# Mutational analysis of a nanobody directed at the RimO TRAM domain

The target was the TRAM domain of the ribosomal protein uS12 methylthiotransferase RimO from Mesorhizobium japonicum: AKKVGKRLPVLIDEAHGTSAKGRTKYDAPEIDGSVHIQSRRPMRAGDIVTVKIERADAYDLYGSAV

The starting binder was a 118-residue nanobody (VHH): EVQLQESGGGLVQAGGSLRLSCAASGSLSNVDYFGWYRQAPGKQREVVAVIYDNGNTMYVDSVKGRFTISRDNAKNTVYLQMNSLKPEDTAVYYCNVEYDVDTDEDEWGKGTLVTVSS

The predicted pose of the binder on its target:
């Protein structure tokens, strides 16, 4: 299914300033691509944040923390 | 419209266990995932655990190995088994459901209070 426009829970793998990268874990880890997240709020590895997906490429999703 | 009712909270000693239930009523279609959330006093509500429509689960690291989310589709009920509870798990716990539809609906139940004494 098309994921642009959806809000997905994302487990944060790493966070640097206003940027973070995580996974949804809907499928096995080697199948799911990365989710790239922008937020002005602090994000930390190991947390789950809800992300509104704004863009996708062949492998990855991009969005903002909501 | 879907209504969610959480239950199972209470006062428990550190190291103890509780099982929370979330009964869903109303029309459930195109459910993407259920989530358990919690809000401690003075903090923002945070996601604790997620169960997807395919049965896969996801947990914040702070509860991995201690909490288990599960679902009984016949009863439209989602559970959170909480073991090895710590005082920092003290919070009001809520469940929520996300549909694979474009909606602004953001309804929460009253939640169920979990207090873990040291």
């Amino acid at each position: 299914a098309k994921k642009v426009g959806k809000r997905l829970p994302v487990l944060i793998d790493e966070a640097h300033g206003t940027s973070a990268k995580g996974r949804t874990k809907y499928d096995a880890p080697e199948i799911d691509g990365s989710v790239h997240i922008q937020s002005r709020r602090p994000m930390r590895a190991g947390d789950i944040v809800t992300v509104k997906i704004e863009r996708a490429d062949a492998y990855d999703l991009y969005g903002s923390a909501v | 419209e879907v209504q969610l009712q959480e239950s199972g909270g209470g006062l428990v000693q550190a190291g103890g266990s509780l099982r929370l239930s979330c009964a869903a009523s109303g029309s459930l279609s195109n459910v993407d995932y259920f989530g358990w959330y919690r809000q401690a006093p003075g903090k923002q509500r945070e996601v604790v655990a997620v169960i997807y429509d395919n049965g896969n689960t996801m947990y914040v690291d702070s509860v991995k190995g201690r909490f288990t989310i599960s679902r009984d589709n016949a009863k439209n009920t989602v559970y959170l088994q909480m073991n090895s509870l710590k005082p920092e798990d003290t919070a009001v716990y809520y469940c929520n459901v996300e549909y694979d539809v474009d909606t602004d609906e953001d309804e929460w139940g009253k939640g169920t209070l979990v207090t873990v004494s040291s």

Residues are numbered sequentially along each chain, not by an antibody scheme. The site on the target comprised the strand from Lys6 to Leu11, strand residues around Ile48, and a loop carrying Lys25, Tyr26 and Asp27. Binder Tyr33, Val50, Tyr52 and Met58 gathered around target Pro9, while framework residues Val47 and Val60 covered target Ile48. All structures and binding effects were computed rather than measured. Each design was made from, and compared with, the current lead, initially the starting nanobody.

## 1. Y59H

Y59H, in CDR2, was predicted to be strongly deleterious. Binder Tyr59 had only grazed target Leu11 and Ile48, yet the mutant could not be placed reliably on the target. Such marginal contacts do not explain the result; the tyrosine may instead support the binder's own structure.

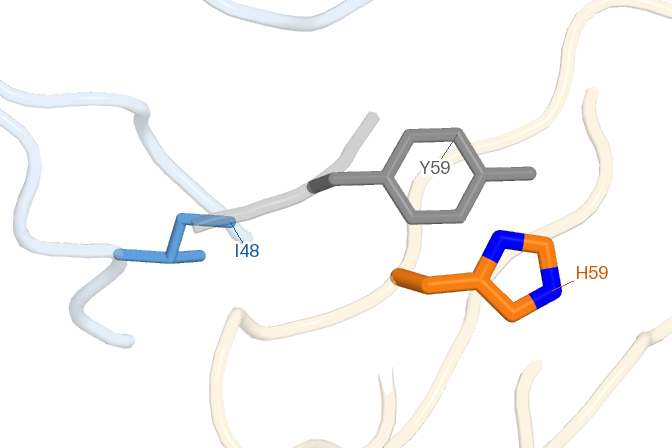
Y59H beside target Ile48, with the old side chain in gray, the new one in orange and the target's residues in blue. Throughout, dashed lines are the polar contacts of just the one model drawn; the description keeps to bonds found in a majority of the models.

## 2. M58Y/Y59W/E98S

The combination M58Y/Y59W/E98S was predicted to be strongly deleterious and gave no dependable complex. Binder Met58 had lain against target Pro9, Val10, Leu11, Lys25 and Ile48, whereas Tyr59 and Glu98 were peripheral. A rigid ring may fit that surface less well than flexible methionine, although no mutation was isolated.

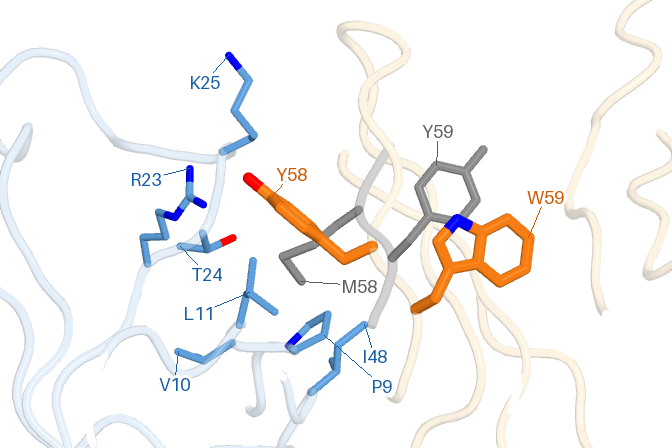
M58Y/Y59W with target Pro9, Val10, Leu11, Lys25 and Ile48.

## 3. V50L

V50L was predicted to be deleterious. Leucine kept this CDR2 position's contact with target Pro9, but binder Tyr52 and Met58 lost theirs, and Tyr33 lost its hydrogen bond to the target Arg7 backbone. The longer side chain probably crowded its neighbours.

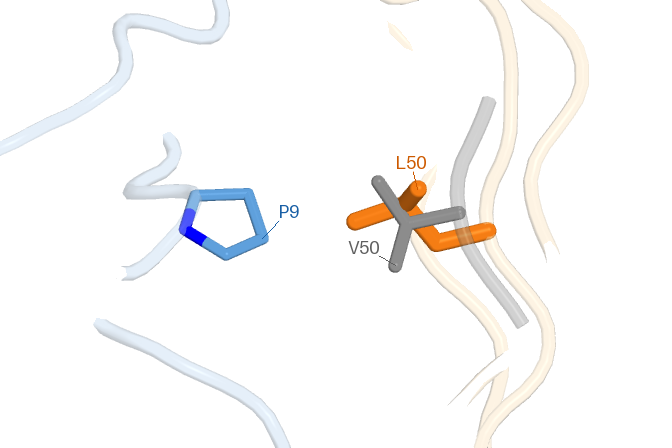
V50L beside target Pro9.

## 4. Y33M/N54W/N56W

Together, Y33M/N54W/N56W were predicted to be severely deleterious, leaving the binding mode uncertain. Binder Tyr33 and Asn54 had hydrogen-bonded to the target backbone at Arg7 and Tyr26, respectively, while Asn56 skimmed the target loop. Either the loss of these polar groups or the added bulk could have been responsible.

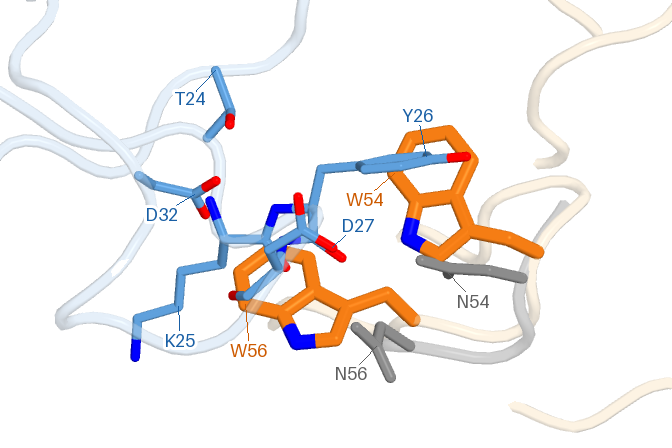
N54W/N56W superimposed on the lead's pose, near target Thr24 to Asp27.

## 5. Y52F/E98Q/E105Y

Y52F/E98Q/E105Y was predicted to be beneficial and became the current lead. Binder Phe52 retained the tyrosine's contacts with target Pro9, Lys25 and Tyr26. In CDR3, residue 98 still only brushed target Arg7, and residue 105 still made no lasting contact. Elsewhere, binder Asp104 gained salt bridges to target Arg7 and Lys52, while Met58 lost contact with target Pro9. Removing the glutamates may have repositioned CDR3, but this design alone could not apportion the gain.

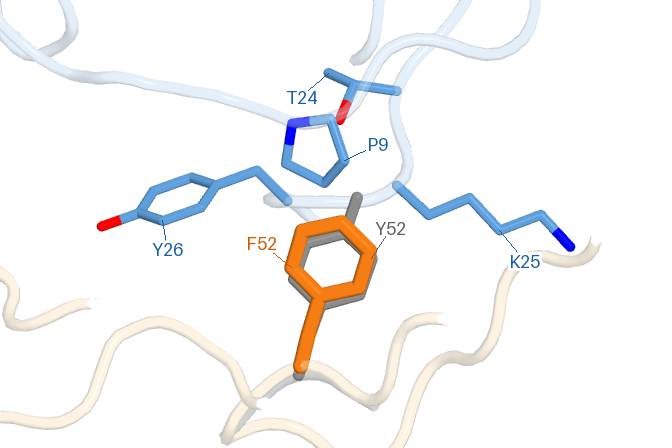
Y52F with target Pro9, Thr24, Lys25 and Tyr26.

## 6. Y33L/M58S/T103Q

The effect of Y33L/M58S/T103Q was predicted to be strongly deleterious, and no credible complex emerged. Leucine could not reproduce the hydrogen bond of binder Tyr33, and serine offered little of the hydrophobic surface of Met58. Binder Thr103, which had touched target Gly5 and Lys6 and bonded to the Gly5 backbone, was also replaced. Any of these changes may have contributed.

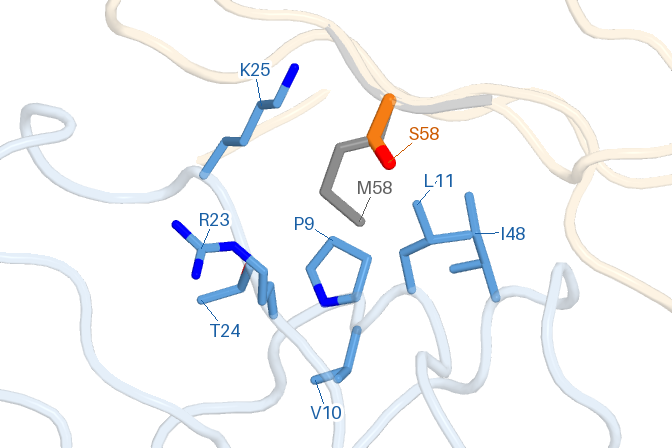
M58S superimposed on the lead's pose, with target Pro9 to Leu11, Lys25 and Ile48.

## 7. D32F/Y33S/N56T

D32F/Y33S/N56T was predicted to be severely deleterious, with no reliable placement of the binder. In the lead, binder Asp32 had formed a salt bridge with target Lys6 and a hydrogen bond with Tyr26, and binder Asn56 had bonded to the target Lys25 backbone. CDR1 lost both that charge and its ring against target Pro9, a plausible cause that could not be separated from N56T.

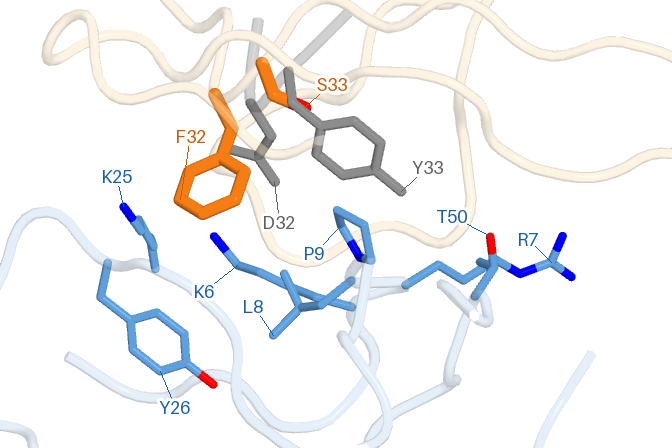
D32F/Y33S with target Lys6, Arg7, Pro9 and Tyr26.

## 8. F52Y

The reversion F52Y was predicted to be deleterious. The ring still met target Pro9, Lys25 and Tyr26, and binder Met58 regained Pro9. However, binder Asn56 no longer rested against target Lys25, and the binder Thr57 backbone lost its hydrogen bond to that lysine. The added hydroxyl apparently shifted CDR2, suggesting that Phe52 had contributed to the gain in design 5.

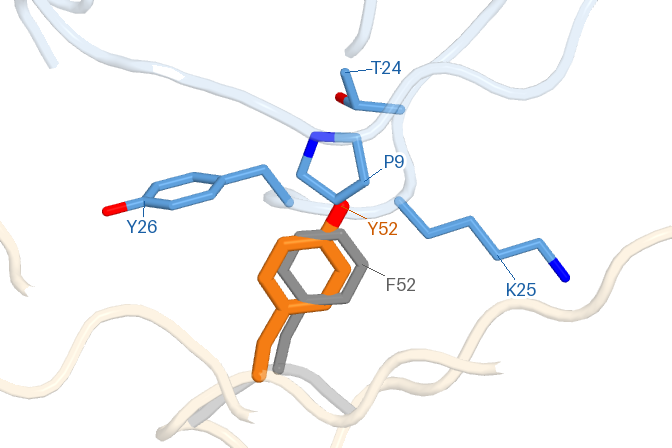
F52Y with target Pro9, Thr24, Lys25 and Tyr26.

## 9. Y33W

Y33W, in CDR1, was predicted to be beneficial and was carried forward into the current lead. Tryptophan preserved the hydrogen bond to the target Arg7 backbone and the contact with Pro9. Binder Met58 now reached target Pro9 and binder Gln98 settled against target Arg7, although Asp104 lost its salt bridge to target Lys52. The indole probably suited this strand because it combines a hydrogen-bond donor with a broader aromatic face.

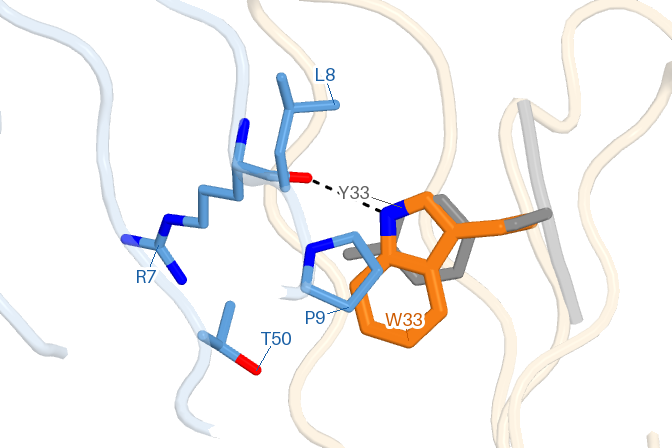
Y33W with target Arg7, Leu8, Pro9 and Thr50.

## 10. D100Y

D100Y was predicted to be neutral and was not retained. The salt bridge from this CDR3 position to target Lys6 gave way to glancing contacts with Lys6 and Tyr26, and binder Asn56 and Thr57 lost contacts with target Lys25. In possible compensation, binder Trp33 reached target Leu8, while binder Asp102 paired with target Arg7 and touched Lys52.

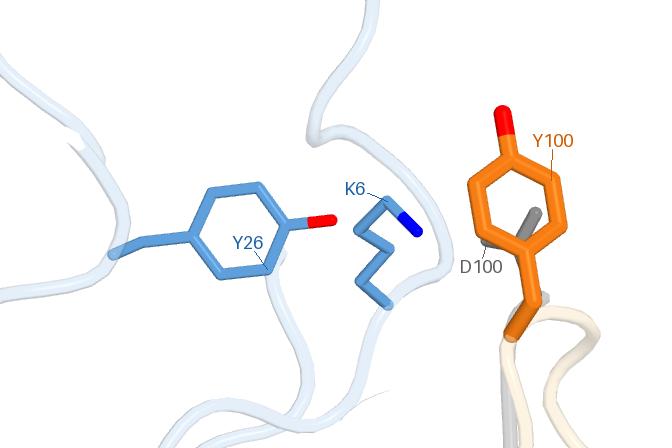
D100Y with target Lys6 and Tyr26.

## 11. D32N/Y59N/D100V

In combination, D32N/Y59N/D100V were predicted to be strongly deleterious. Binder Asn32 stayed against target Tyr26 and hydrogen-bonded to it, Asn59 remained peripheral, and Val100 made no persistent contact. Neither position 32 nor 100 could now form a salt bridge with target Lys6. That loss may have mattered, but so may the removal of binder Tyr59, given design 1.

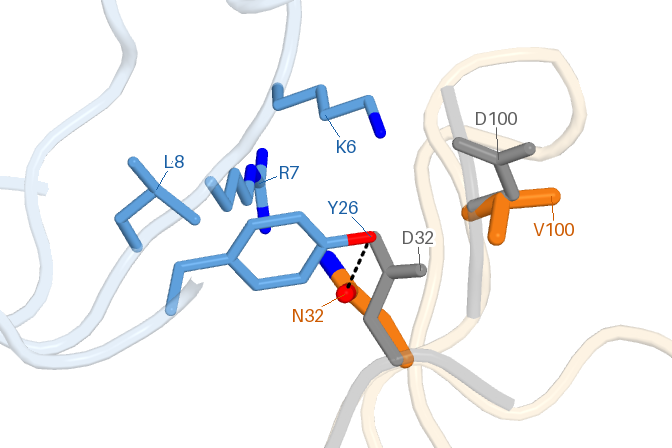
D32N/D100V with target Lys6, Arg7, Leu8 and Tyr26.

## 12. Y99F

Y99F was predicted to be neutral, leaving the lead unchanged. Neither ring at this CDR3 position engaged the target consistently, so the hydroxyl appeared dispensable. A new hydrogen bond between binder Tyr37 and target Thr50 brought no evident advantage.

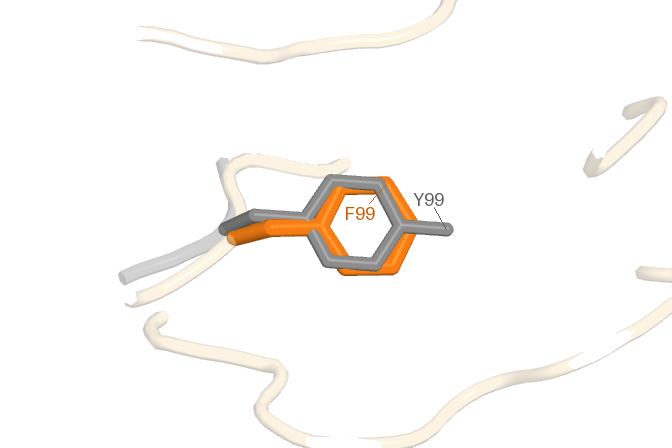
Y99F, with no target residue near enough to be shown.

## 13. W33E/M58G/D104I

W33E/M58G/D104I was predicted to be severely deleterious and yielded no trustworthy binding mode. Binder Trp33 and Met58 had both covered target Pro9, whereas Asp104 by now only grazed target Arg7. Removal of the large hydrophobic side chains seemed the likeliest cause, though the individual effects were unresolved.

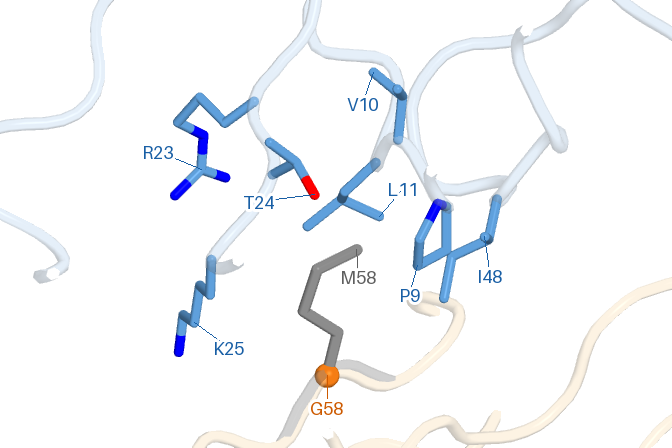
M58G superimposed on the lead's pose, with target Pro9 to Leu11, Lys25 and Ile48.

## 14. N54I

On its own, N54I was predicted to be strongly deleterious. Binder Asn54 had hydrogen-bonded to the target Tyr26 backbone; isoleucine, lacking a polar side chain, merely brushed target Tyr26 and Asp27. Binder Asp32 also lost its salt bridge to target Lys6, and Asn56 and Thr57 lost contacts with target Lys25. The amide therefore seemed to anchor CDR2 on the target loop.

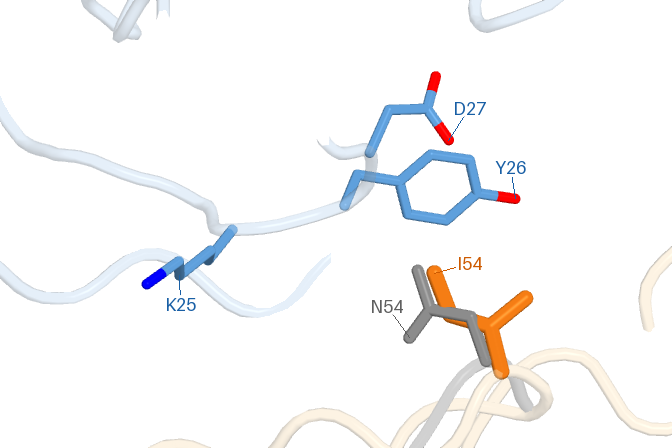
N54I with target Lys25, Tyr26 and Asp27.

## 15. D100E

D100E was predicted to be neutral and was not adopted. Despite keeping its charge, binder residue 100 exchanged its salt bridge with target Lys6 for a hydrogen bond from its own backbone. Binder Asp102 gained a salt bridge with target Arg7 and contact with Lys52, perhaps balancing the exchange.

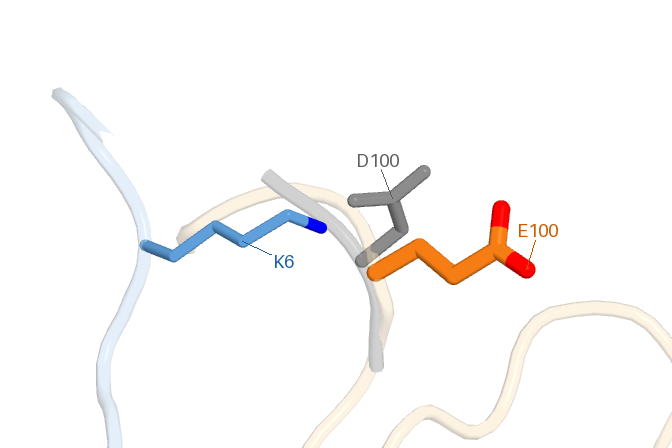
D100E beside target Lys6.

## 16. Q98D

The mutation Q98D was predicted to be deleterious. Aspartate lay against target Arg7 as glutamine had, but gained no salt bridge. The contacts did not explain the decline, although a charge without a well-placed partner may be costly to shield from water.

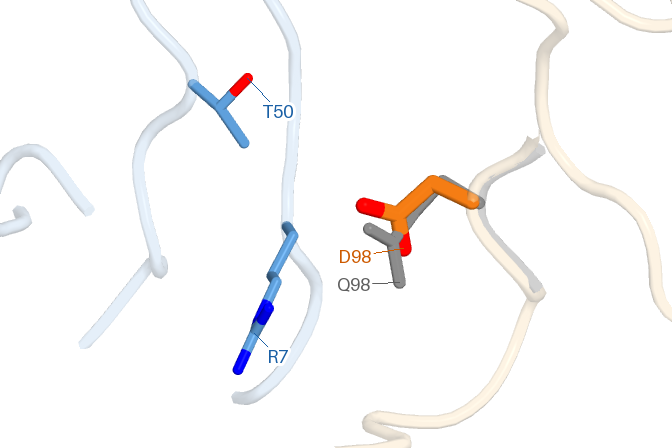
Q98D with target Arg7 and Thr50.

## 17. F52K/T57Y/Y59F

F52K/T57Y/Y59F was predicted to be strongly deleterious, and the complex could not be modelled with confidence. Lysine replaced the binder ring lying against target Pro9, Lys25 and Tyr26, and may have been repelled by Lys25. Changes at binder Thr57, whose backbone had bonded to target Lys25, and at Tyr59 could also have contributed.

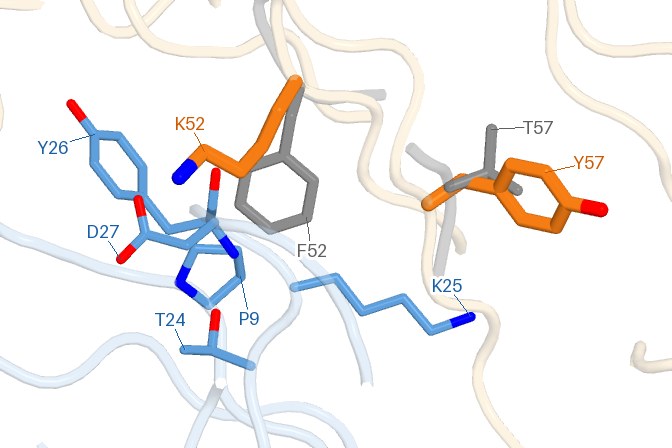
F52K/T57Y superimposed on the lead's pose, with target Pro9 and Thr24 to Asp27.

## 18. W33Y/F34M/Y105E

W33Y/F34M/Y105E was predicted to be deleterious. Binder Tyr33 touched target Pro9 but lacked the hydrogen bond to Arg7. Binder Asp32 lost its salt bridge to target Lys6, and Gln98 its close contact with target Arg7. This was consistent with design 9, although binder positions 34 and 105, without stable target contacts before or after, may have acted indirectly.

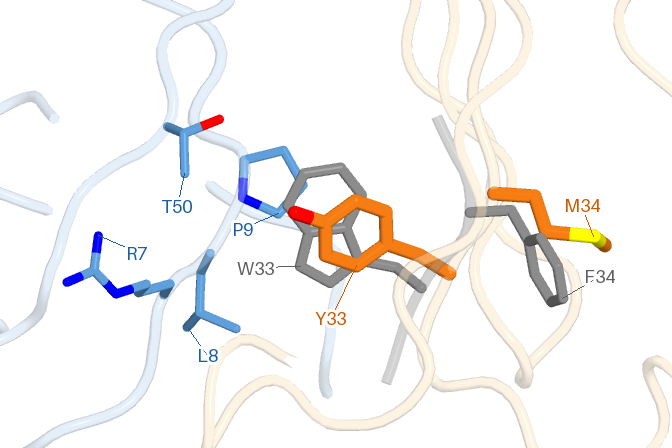
W33Y/F34M with target Arg7, Leu8, Pro9 and Thr50.

## 19. D100T

D100T was predicted to be neutral, so the lead stood. A hydrogen bond from the binder backbone replaced the salt bridge to target Lys6, and binder Asp102 paired with target Arg7. That pairing had also accompanied D100Y and D100E, suggesting that CDR3 could compensate.

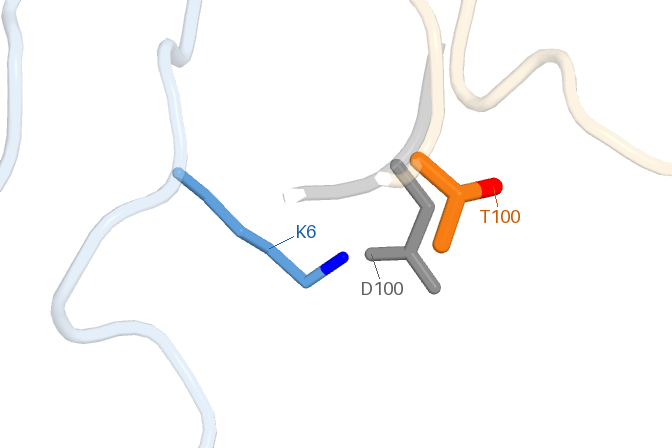
D100T beside target Lys6.

## The resulting design and the target's preferences

The best design overall was design 9, which carried Y33W/Y52F/E98Q/E105Y. Together these mutations were predicted to be strongly beneficial relative to the start, although the interface was modelled with only moderate confidence.

Its sequence was: EVQLQESGGGLVQAGGSLRLSCAASGSLSNVDWFGWYRQAPGKQREVVAVIFDNGNTMYVDSVKGRFTISRDNAKNTVYLQMNSLKPEDTAVYYCNVQYDVDTDYDEWGKGTLVTVSS

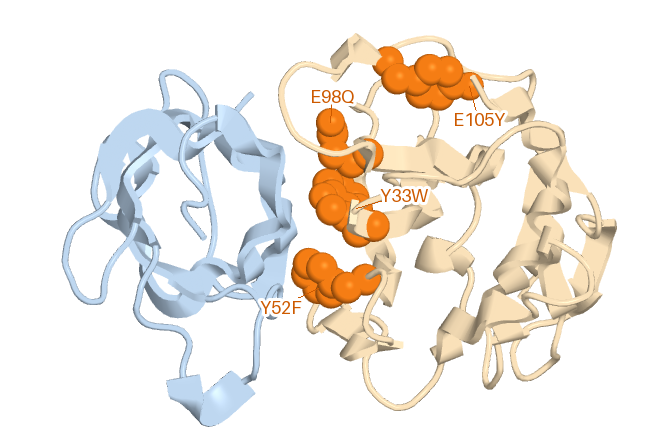
The final complex, with the target in pale blue, the binder in pale orange and the mutated side chains as orange spheres.

The predictions favored a closely fitted hydrophobic cluster around target Pro9, with tryptophan at binder position 33, phenylalanine at 52 and the compact valine at 50. Binder Met58 extended this cluster toward target Ile48, though it was never mutated alone. Around it, they favored a hydrogen-bonding Asn54 against the target loop and neutral Gln98 over aspartate beside target Arg7. An acidic binder residue near target Lys6, such as Asp32, appeared useful, while position 100 tolerated tyrosine, glutamate and threonine. The predictions argued against leucine at binder position 50, a hydroxyl on the ring at 52, isoleucine at 54, replacement of Tyr59, and combinations that stripped hydrophobic surface from positions 33 and 58.